Scientist: The target is an acetyltransferase family protein from Bacillota: MKTIFENNIIRLREANLEDAKELLSVTNDEEVIKYYGMGPYKNIKEAEDEINWFISLLKEGKGARWVIADKDTNKYIGDIGVFNFDKNHNRIEIGFKLKREYWNKGIMTECIKKTLEFGFSDRNYNRIEALVDKRNMGCKKTLENNGFKLEGLLREYEFENGDYVDLEMYSILKREYIK

The starting minibinder is: GLTPEERKALLDELTEYGRAQGKRPVRAYILGARAIEKFPDMTPEQIAARFREIFAEGRPDDLVQ

Structure prediction before any mutation:
């Protein structure tokens, strides 16, 4: 199990199937998944499938998705990564989620910083983008804290749970990323 | 069953198809993985054809039952 980064609160590390139990629990918190674009998982099998997706992204060089773990217990409390790589245009999407009791502690801001370092320094991507529900103020502020810029509103861009939703495009370019 | 190499190639094909049908990356991957699991006696070509049929019928979520 490889650790990417560690501070006083969390460990950012590679995923394993044992993480599925806590991932399942996190997806059953409606506030955590409110804007994530997927419903809560009904069983452990769905959570295991998502963990396998995390592993496959890194293994196959299509991105990366790491577990954010509590430093003391090593339990999954969230995940972050880059995916949906467009090799022709050298751009990729970022996504993340975090267990609600760990919000507002600077955790995700720091994890995004490490993920940008990976994307721009190690993988040499040109552009990292996020599609964010316009109502998700916490996500937008966290992205802005890491230098992402709002590019615009994509009106009724996705159809989710019987409704069309507006998304905002945020991005950061390699030339804008400092250290 | 499928060899590890056949499974990987099929899963990539199904994931790409699900993405093209508008599924988010993680969901496309999950649906592909479940199709492979659900039809263990089919060839890769048969699974891919069945996967496309299920999407055309508007029932991809049946795969995650």
């Amino acid at each position: 199990m490889k650790t990417i980064f560690e501070n006083n609160i969390i460990r950012l590390r590679e995923a394993n199937l044992e993480d599925a139990k806590e991932l399942l629990s996190v997806t059953n918190d409606e506030e955590v998944i409110k804007y994530y674009g997927m419903g809560p998982y009904k069983n452990i099998k769905e959570a295991e499938d998502e963990i396998n997706w995390f592993i496959s992204l890194l293994k196959e060089g299509k991105g990366a998705r790491w577990v954010i773990a509590d430093k003391d217990t090593n339990k999954y409390i969230g995940d972050i990564g880059v995916f949906n790589f467009d090799k022709n245009h050298n751009r990729i999407e970022i996504g993340f989620k975090l267990k609600r009791e760990y919000w507002n502690k600077g955790i995700m801001t720091e994890c995004i910083k490490k993920t940008l370092e990976f994307g721009f320094s190690d993988r040499n991507y040109n552009r990292i983008e996020a599609l964010v529900d316009k109502r998700n103020m916490g996500c937008k502020k966290t992205l802005e804290n890491n230098g992402f810029k709002l590019e615009g509103l994509l009106r009724e861009y996705e159809f989710e749970n019987g409704d069309y939703v507006d998304l905002e495009m945020y991005s950061i370019l390699k030339r804008e990323y400092i250290k | 069953g499928l060899t590890p190499e056949e499974r990987k190639a099929l899963l990539d094909e199904l994931t790409e198809y699900g993405r093209a049908q508008g599924k988010r990356p993680v969901r496309a991957y999950i649906l592909g993985a479940r199709a492979i699991e659900k039809f263990p006696d089919m060839t890769p070509e048969q699974i891919a054809a069945r996967f496309r049929e299920i999407f055309a019928e508007g029932r991809p979520d049946d795969l995650v039952q």

All structures and binding effects discussed here are predicted rather than measured.

Is changing Val26 to Gln and Arg34 to Asp, both in the binder's second helix, good or bad for binding?

Colleague: Predicted to be bad. Val26 rests against target Glu50 and Trp53, while Arg34 touches target Lys45 and forms a salt bridge with Asp49. An aspartate might repel Asp49, but the variant cannot be placed reliably, and neither substitution can be blamed alone.

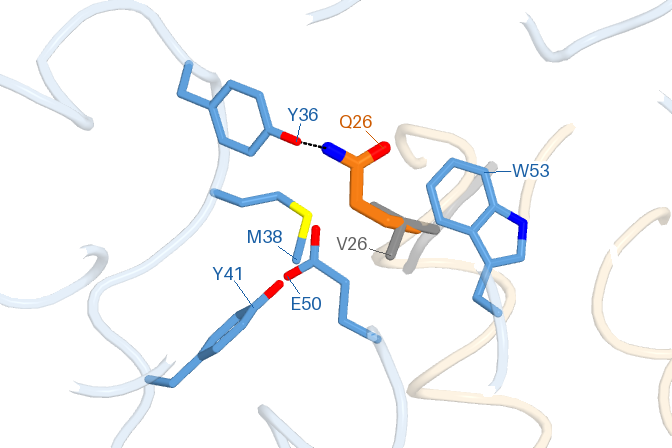
Binder Val26 to Gln near target Glu50 and Trp53, with the old side chain gray, the new one orange and target residues blue. Throughout, dashed lines are the polar contacts of just the one model drawn; a bond that most other predictions lack is treated as absent in the text.

Scientist: Does Val64 to Leu, in the binder's fourth helix, enhance binding?

Colleague: No, predicted binding is about the same. Either side chain only grazes target Glu46, so the extra carbon seems to add little. Val64 stays.

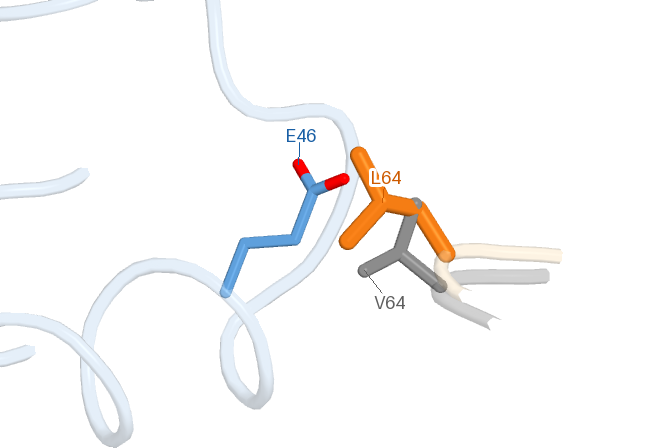
Binder Val64 to Leu beside target Glu46.

Scientist: I need a binder at least as good as the parent sequence. Does Ile30 to Met, in its second helix, clear that bar?

Colleague: Yes, it roughly matches it in the predictions. Methionine keeps isoleucine's contact with target Asp49 and also reaches Met38 and Glu46, while binder Pro25 gains contact with target Trp53. The broader contact brings no clear benefit, so Ile30 stays.

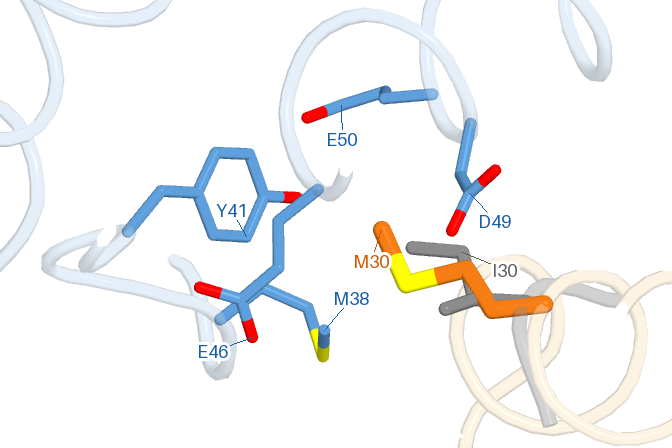
Binder Ile30 to Met near target Met38, Glu46 and Asp49.

Scientist: Would you expect Val26 to Tyr with Val64 to Lys to loosen the binder's hold?

Colleague: Yes, the modelled hold loosens. Tyrosine may fit poorly where valine meets target Glu50 and Trp53, but no dependable complex emerges, and the lysine could also be responsible.

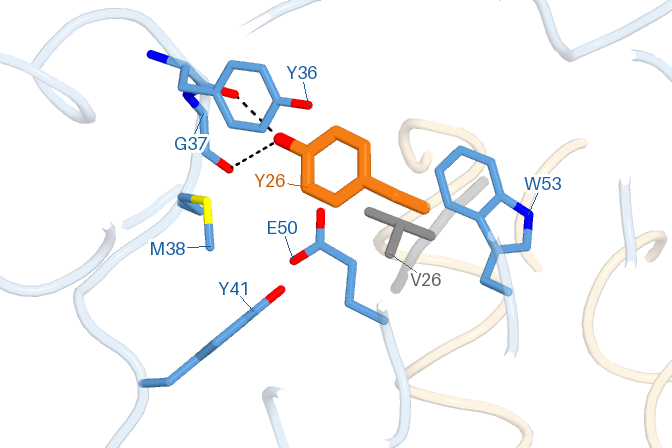
Binder Val26 to Tyr near target Met38, Glu50 and Trp53.

Scientist: Good or bad for binding: Pro25 to Glu, at the start of the binder's second helix?

Colleague: Good, by prediction. Proline lies against target Phe83 and Asn84. Glutamate leans on target Trp53 and accepts a hydrogen bond from the backbone of Asn84, which proline's side chain cannot do. That plausibly explains the gain, and Glu25 joins the parent sequence.

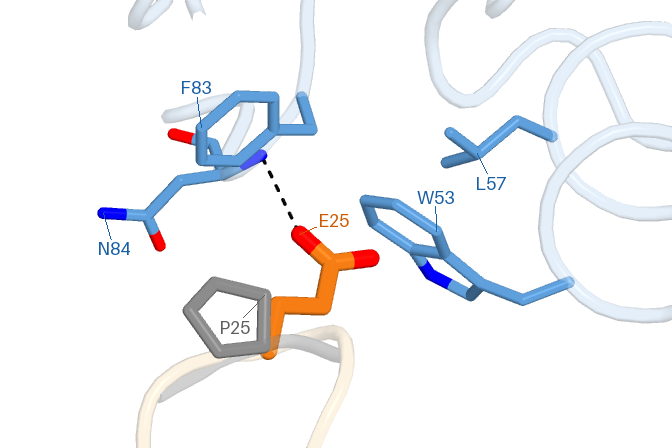
Binder Pro25 to Glu near target Trp53, Phe83 and Asn84.

Scientist: Does Glu37 to Arg, further along that helix, enhance binding?

Colleague: No, computed binding is essentially unaltered. Glutamate pairs with target Lys45, whereas arginine lies along Lys45 and pairs with Asp49. Binder Arg34 also leaves target Lys45 and bridges to Glu46. These exchanges may cancel out, and Glu37 stays.

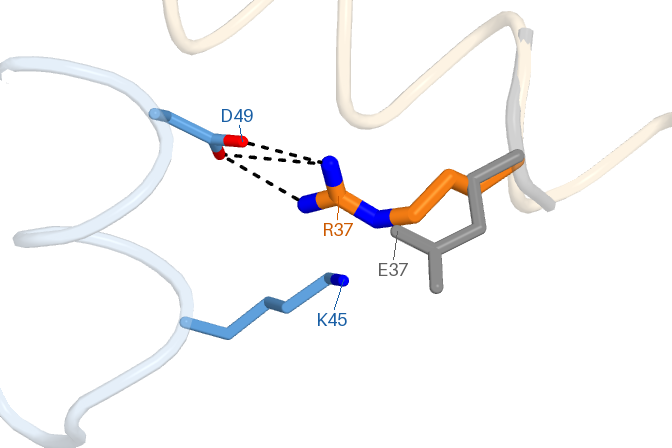
Binder Glu37 to Arg beside target Lys45 and Asp49.

Scientist: Is Arg19 to Met, in the binder's first helix, at least as good as the parent sequence?

Colleague: Yes, it is predicted to be about equal. Arginine touches and hydrogen-bonds to target Asn84, which methionine scarcely reaches, suggesting that this bond contributes little. The substitution is not carried forward.

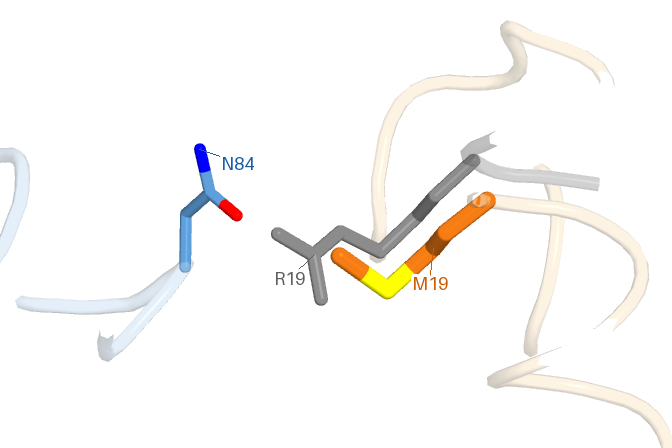
Binder Arg19 to Met beside target Asn84.

Scientist: Would Arg34 to Gln loosen the binder's hold?

Colleague: No, it is expected to tighten it. In the current parent sequence, Arg34 rests against target Lys45 without a salt bridge. Glutamine hydrogen-bonds to target Asp49 instead. Gaining that bond while removing a positive charge near lysine probably helps. Gln34 is kept.

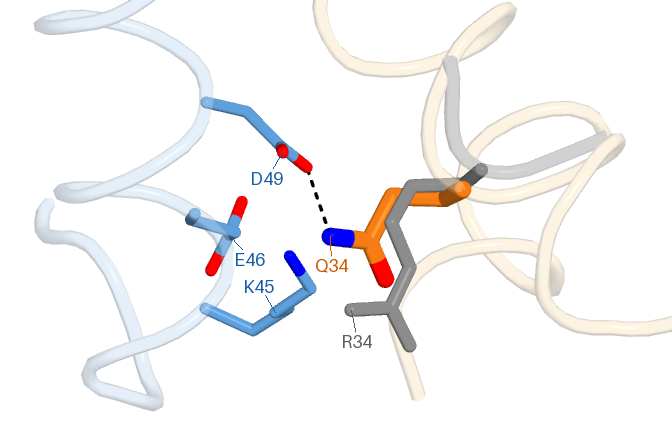
Binder Arg34 to Gln near target Lys45, Glu46 and Asp49.

Scientist: Is the binder substitution Val26 to Arg good or bad?

Colleague: Good for predicted binding. Arginine retains valine's contacts with target Met38, Glu50 and Trp53 and adds a hydrogen bond to Tyr41. Its long stem can apparently do valine's packing while its charged tip reaches a polar partner in an acidic neighbourhood. Arg26 enters the parent sequence.

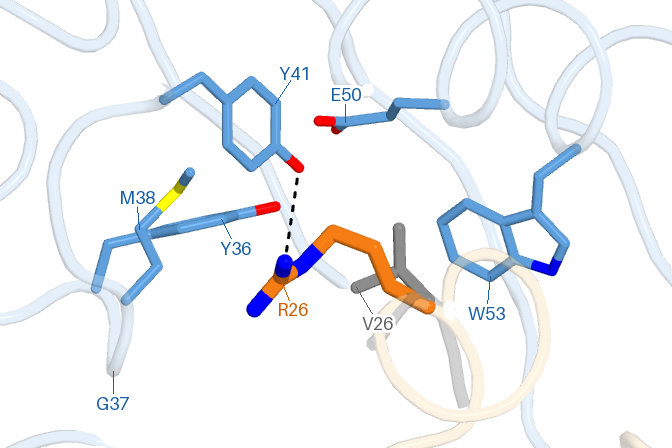
Binder Val26 to Arg among target Met38, Tyr41, Glu50 and Trp53.

Scientist: Does changing that Arg26 to His enhance binding?

Colleague: No, it reduces predicted binding. Histidine still touches target Trp53 but loses Met38, Glu50 and the hydrogen bond to Tyr41. The shorter, mostly neutral side chain seems unable to span this patch.

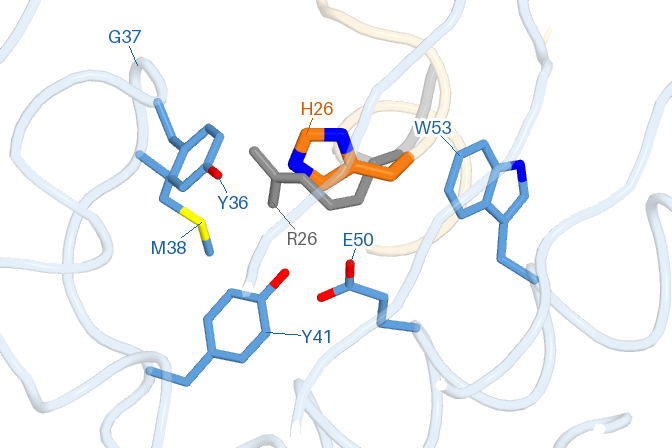
Binder Arg26 to His among target Met38, Tyr41, Glu50 and Trp53.

Scientist: Does Arg26 to Met with Tyr29 to Ile, both in the binder's second helix, at least match the parent sequence?

Colleague: No, it is predicted to fall far short. Methionine lacks arginine's hydrogen-bonding tip, and isoleucine removes the ring lying against target Asn52, Trp53 and Ser56. Either loss could matter, but the variant has no trustworthy bound arrangement to inspect.

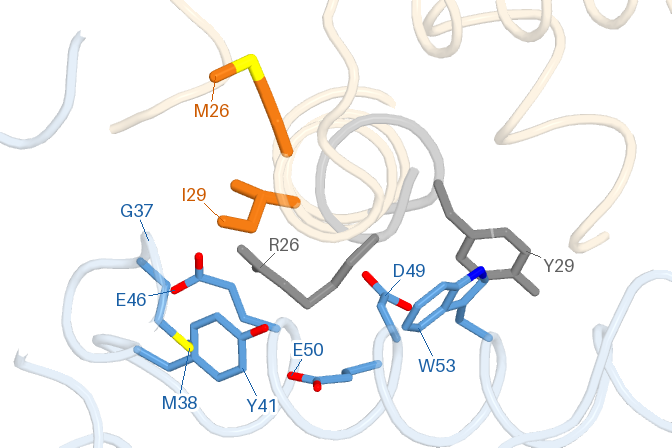
Binder Arg26 to Met and Tyr29 to Ile, overlaid on the earlier design's pose near target Tyr41, Glu50 and Trp53.

Scientist: Would you expect Val64 to Phe to loosen the binder's hold?

Colleague: Yes, the computed hold loosens. Val64 now sits against target Glu46, while phenylalanine finds no lasting contact. Binder Gln34 also loses its hydrogen bond to target Asp49, so the bulky ring may disturb the neighbouring interface.

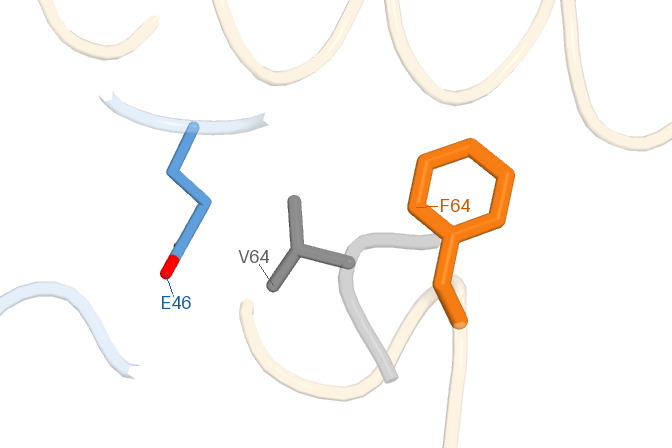
Binder Val64 to Phe near target Glu46.

Scientist: Good or bad: Asp12 to Val, in the binder's first helix?

Colleague: Very bad for predicted binding. Aspartate forms a salt bridge with target Lys62, which valine only brushes. A hydrogen bond from binder Glu25 to target Trp53 disappears too. The salt bridge appears to outweigh any repulsion between the aspartate and nearby target Glu60.

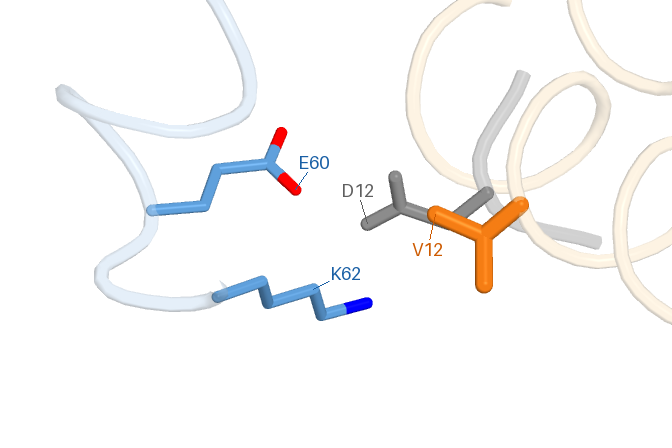
Binder Asp12 to Val beside target Glu60 and Lys62.

Scientist: Does combining Arg19 to Met and Glu37 to Arg in the binder enhance binding?

Colleague: Yes, it enhances predicted binding, and both are kept. Met19 gives up the hydrogen bond to target Asn84. Arg37 trades a salt bridge with target Lys45 for one with Asp49, lying against Lys45 despite their like charges. Each substitution was neutral alone in an earlier parent sequence, so the gain may reflect the pairing or the intervening changes. The contacts do not settle which.

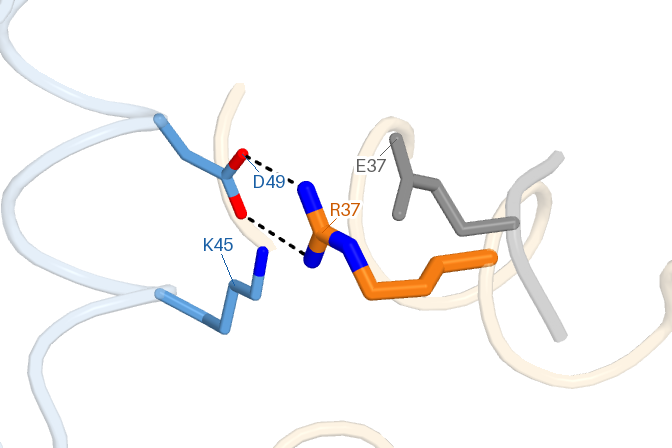
Binder Glu37 to Arg beside target Lys45 and Asp49.

Scientist: Does Arg24 to Lys, in the loop before the binder's second helix, together with Arg26 to Met, measure up to the new parent sequence?

Colleague: No, it falls short in the predictions. Arg24 bridges to target Glu93 and Glu158, while lysine keeps only Glu158. Arg26 now touches target Glu50 and Trp53, and methionine adds Tyr36 and Met38. Binder Arg37 also loses its close charge approach to target Lys45. The lost bridge or the lost charge at position 26 may outweigh those apparent benefits.

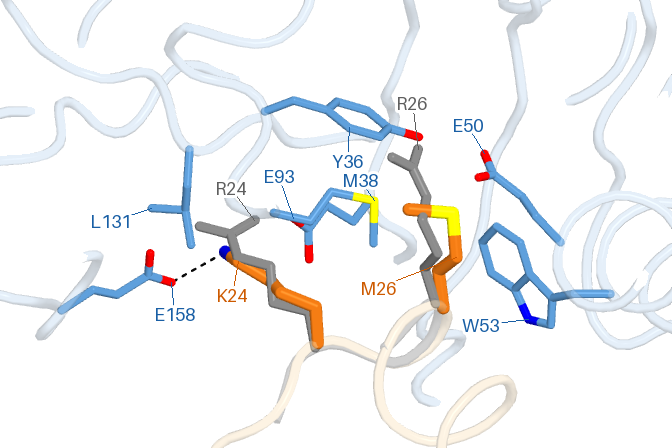
Binder Arg24 to Lys and Arg26 to Met near target Glu50, Trp53, Glu93 and Glu158.

Scientist: Would Glu25 to Tyr loosen the binder's hold?

Colleague: Yes, the predicted hold loosens greatly. Glutamate fits against target Trp53 and Phe83 while bonding to the Asn84 backbone. A large ring probably cannot reproduce that geometry, though the variant's placement is too uncertain to tell.

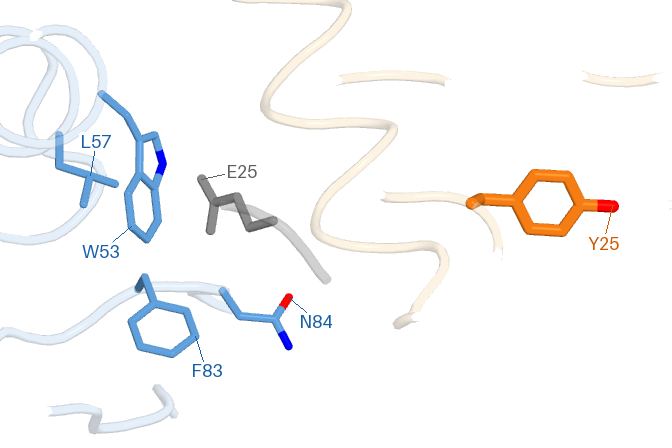
Binder Glu25 to Tyr, overlaid on the earlier design's pose near target Trp53, Phe83 and Asn84.

Scientist: Is returning binder Gln34 to Arg good or bad?

Colleague: Bad, as modelled. Arginine exchanges the hydrogen bond to target Asp49 for a salt bridge with Glu46. Binder Arg27 loses its own bridge to that glutamate, and binder Val64 loses its contact there. Arg34 seems to compete for a partner already in use.

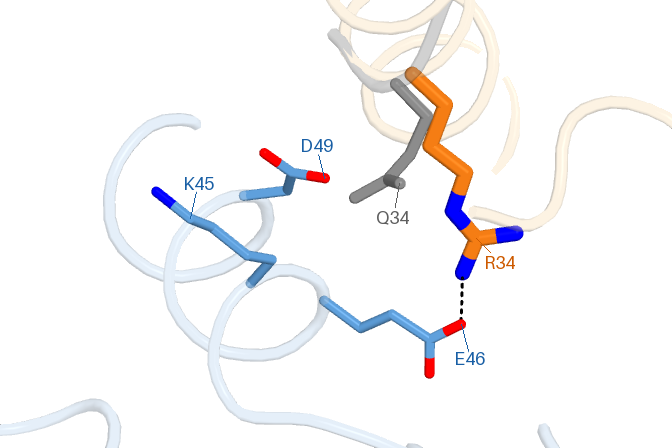
Binder Gln34 to Arg near target Lys45, Glu46 and Asp49.

Scientist: Does the binder variant with Arg24 to Tyr and Gln34 to Lys enhance binding?

Colleague: No, it reduces computed binding. Tyrosine touches and hydrogen-bonds to target Glu158, but the salt bridges to Glu93 and Glu158 are gone. Lysine leaves target Asp49 for Glu46, and binder Arg27 and Val64 again lose their contacts there. Either substitution could account for the decline.

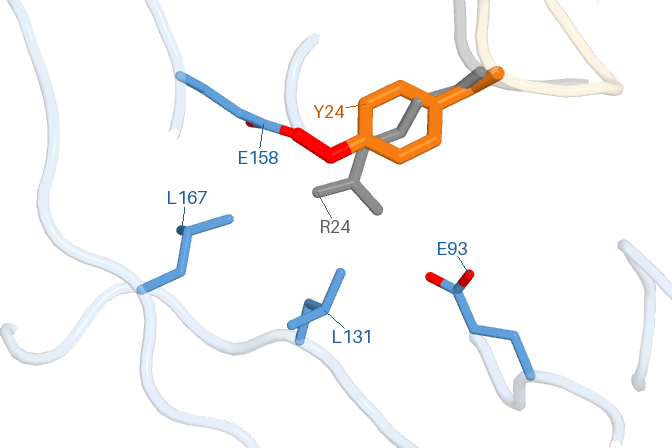
Binder Arg24 to Tyr near target Glu93 and Glu158.

Scientist: Which design comes out best overall?

Colleague: The one carrying Arg19 to Met, Pro25 to Glu, Val26 to Arg, Arg34 to Gln and Glu37 to Arg. It is predicted to bind far better than the starting design, with a confidently modelled interface.

Its sequence is: GLTPEERKALLDELTEYGMAQGKRERRAYILGAQAIRKFPDMTPEQIAARFREIFAEGRPDDLVQ

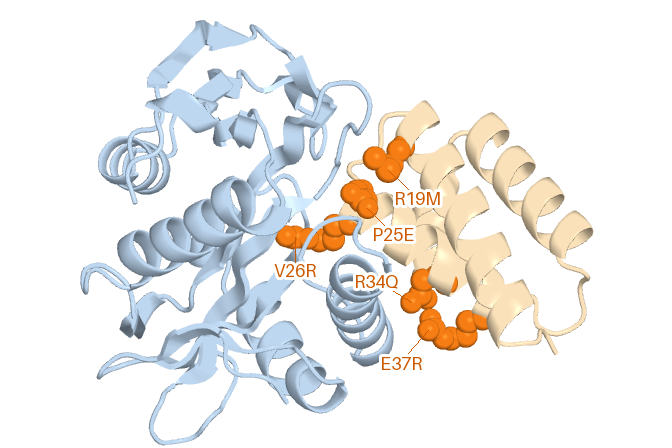
The whole final complex, with the target pale blue, the binder pale orange and side chains that differ from the start as orange spheres.

Scientist: What does this target want from a binder?

Colleague: The predictions favor a helix that covers target Trp53 and offers polar partners to the acidic surface beside it. At binder position 25, they favor glutamate, which reaches the target's Asn84 backbone. At position 26, they favor long, positive arginine against target Glu50 and Trp53. Binder Tyr29 and Ile30 supply neighbouring packing, with methionine tolerated at 30. Neutral Gln34 and positive Arg37 on the binder both engage target Asp49, although Arg37 was part of a gain only alongside Met19.

Around that core, the favored design matches charges: binder Asp12 with target Lys62, binder Arg24 with target Glu93 and Glu158, binder Arg27 with target Glu46, and binder Lys8 with target Glu60. Of these, only Asp12 was changed alone, at a large predicted cost.

The predictions argue against removing that aspartate, placing large rings at binder positions 25 or 64, shortening Arg26 to histidine, or putting a positive residue at 34 that competes for target Glu46. They favor new contacts that fit with those already present, since simply touching more of the target does not reliably help.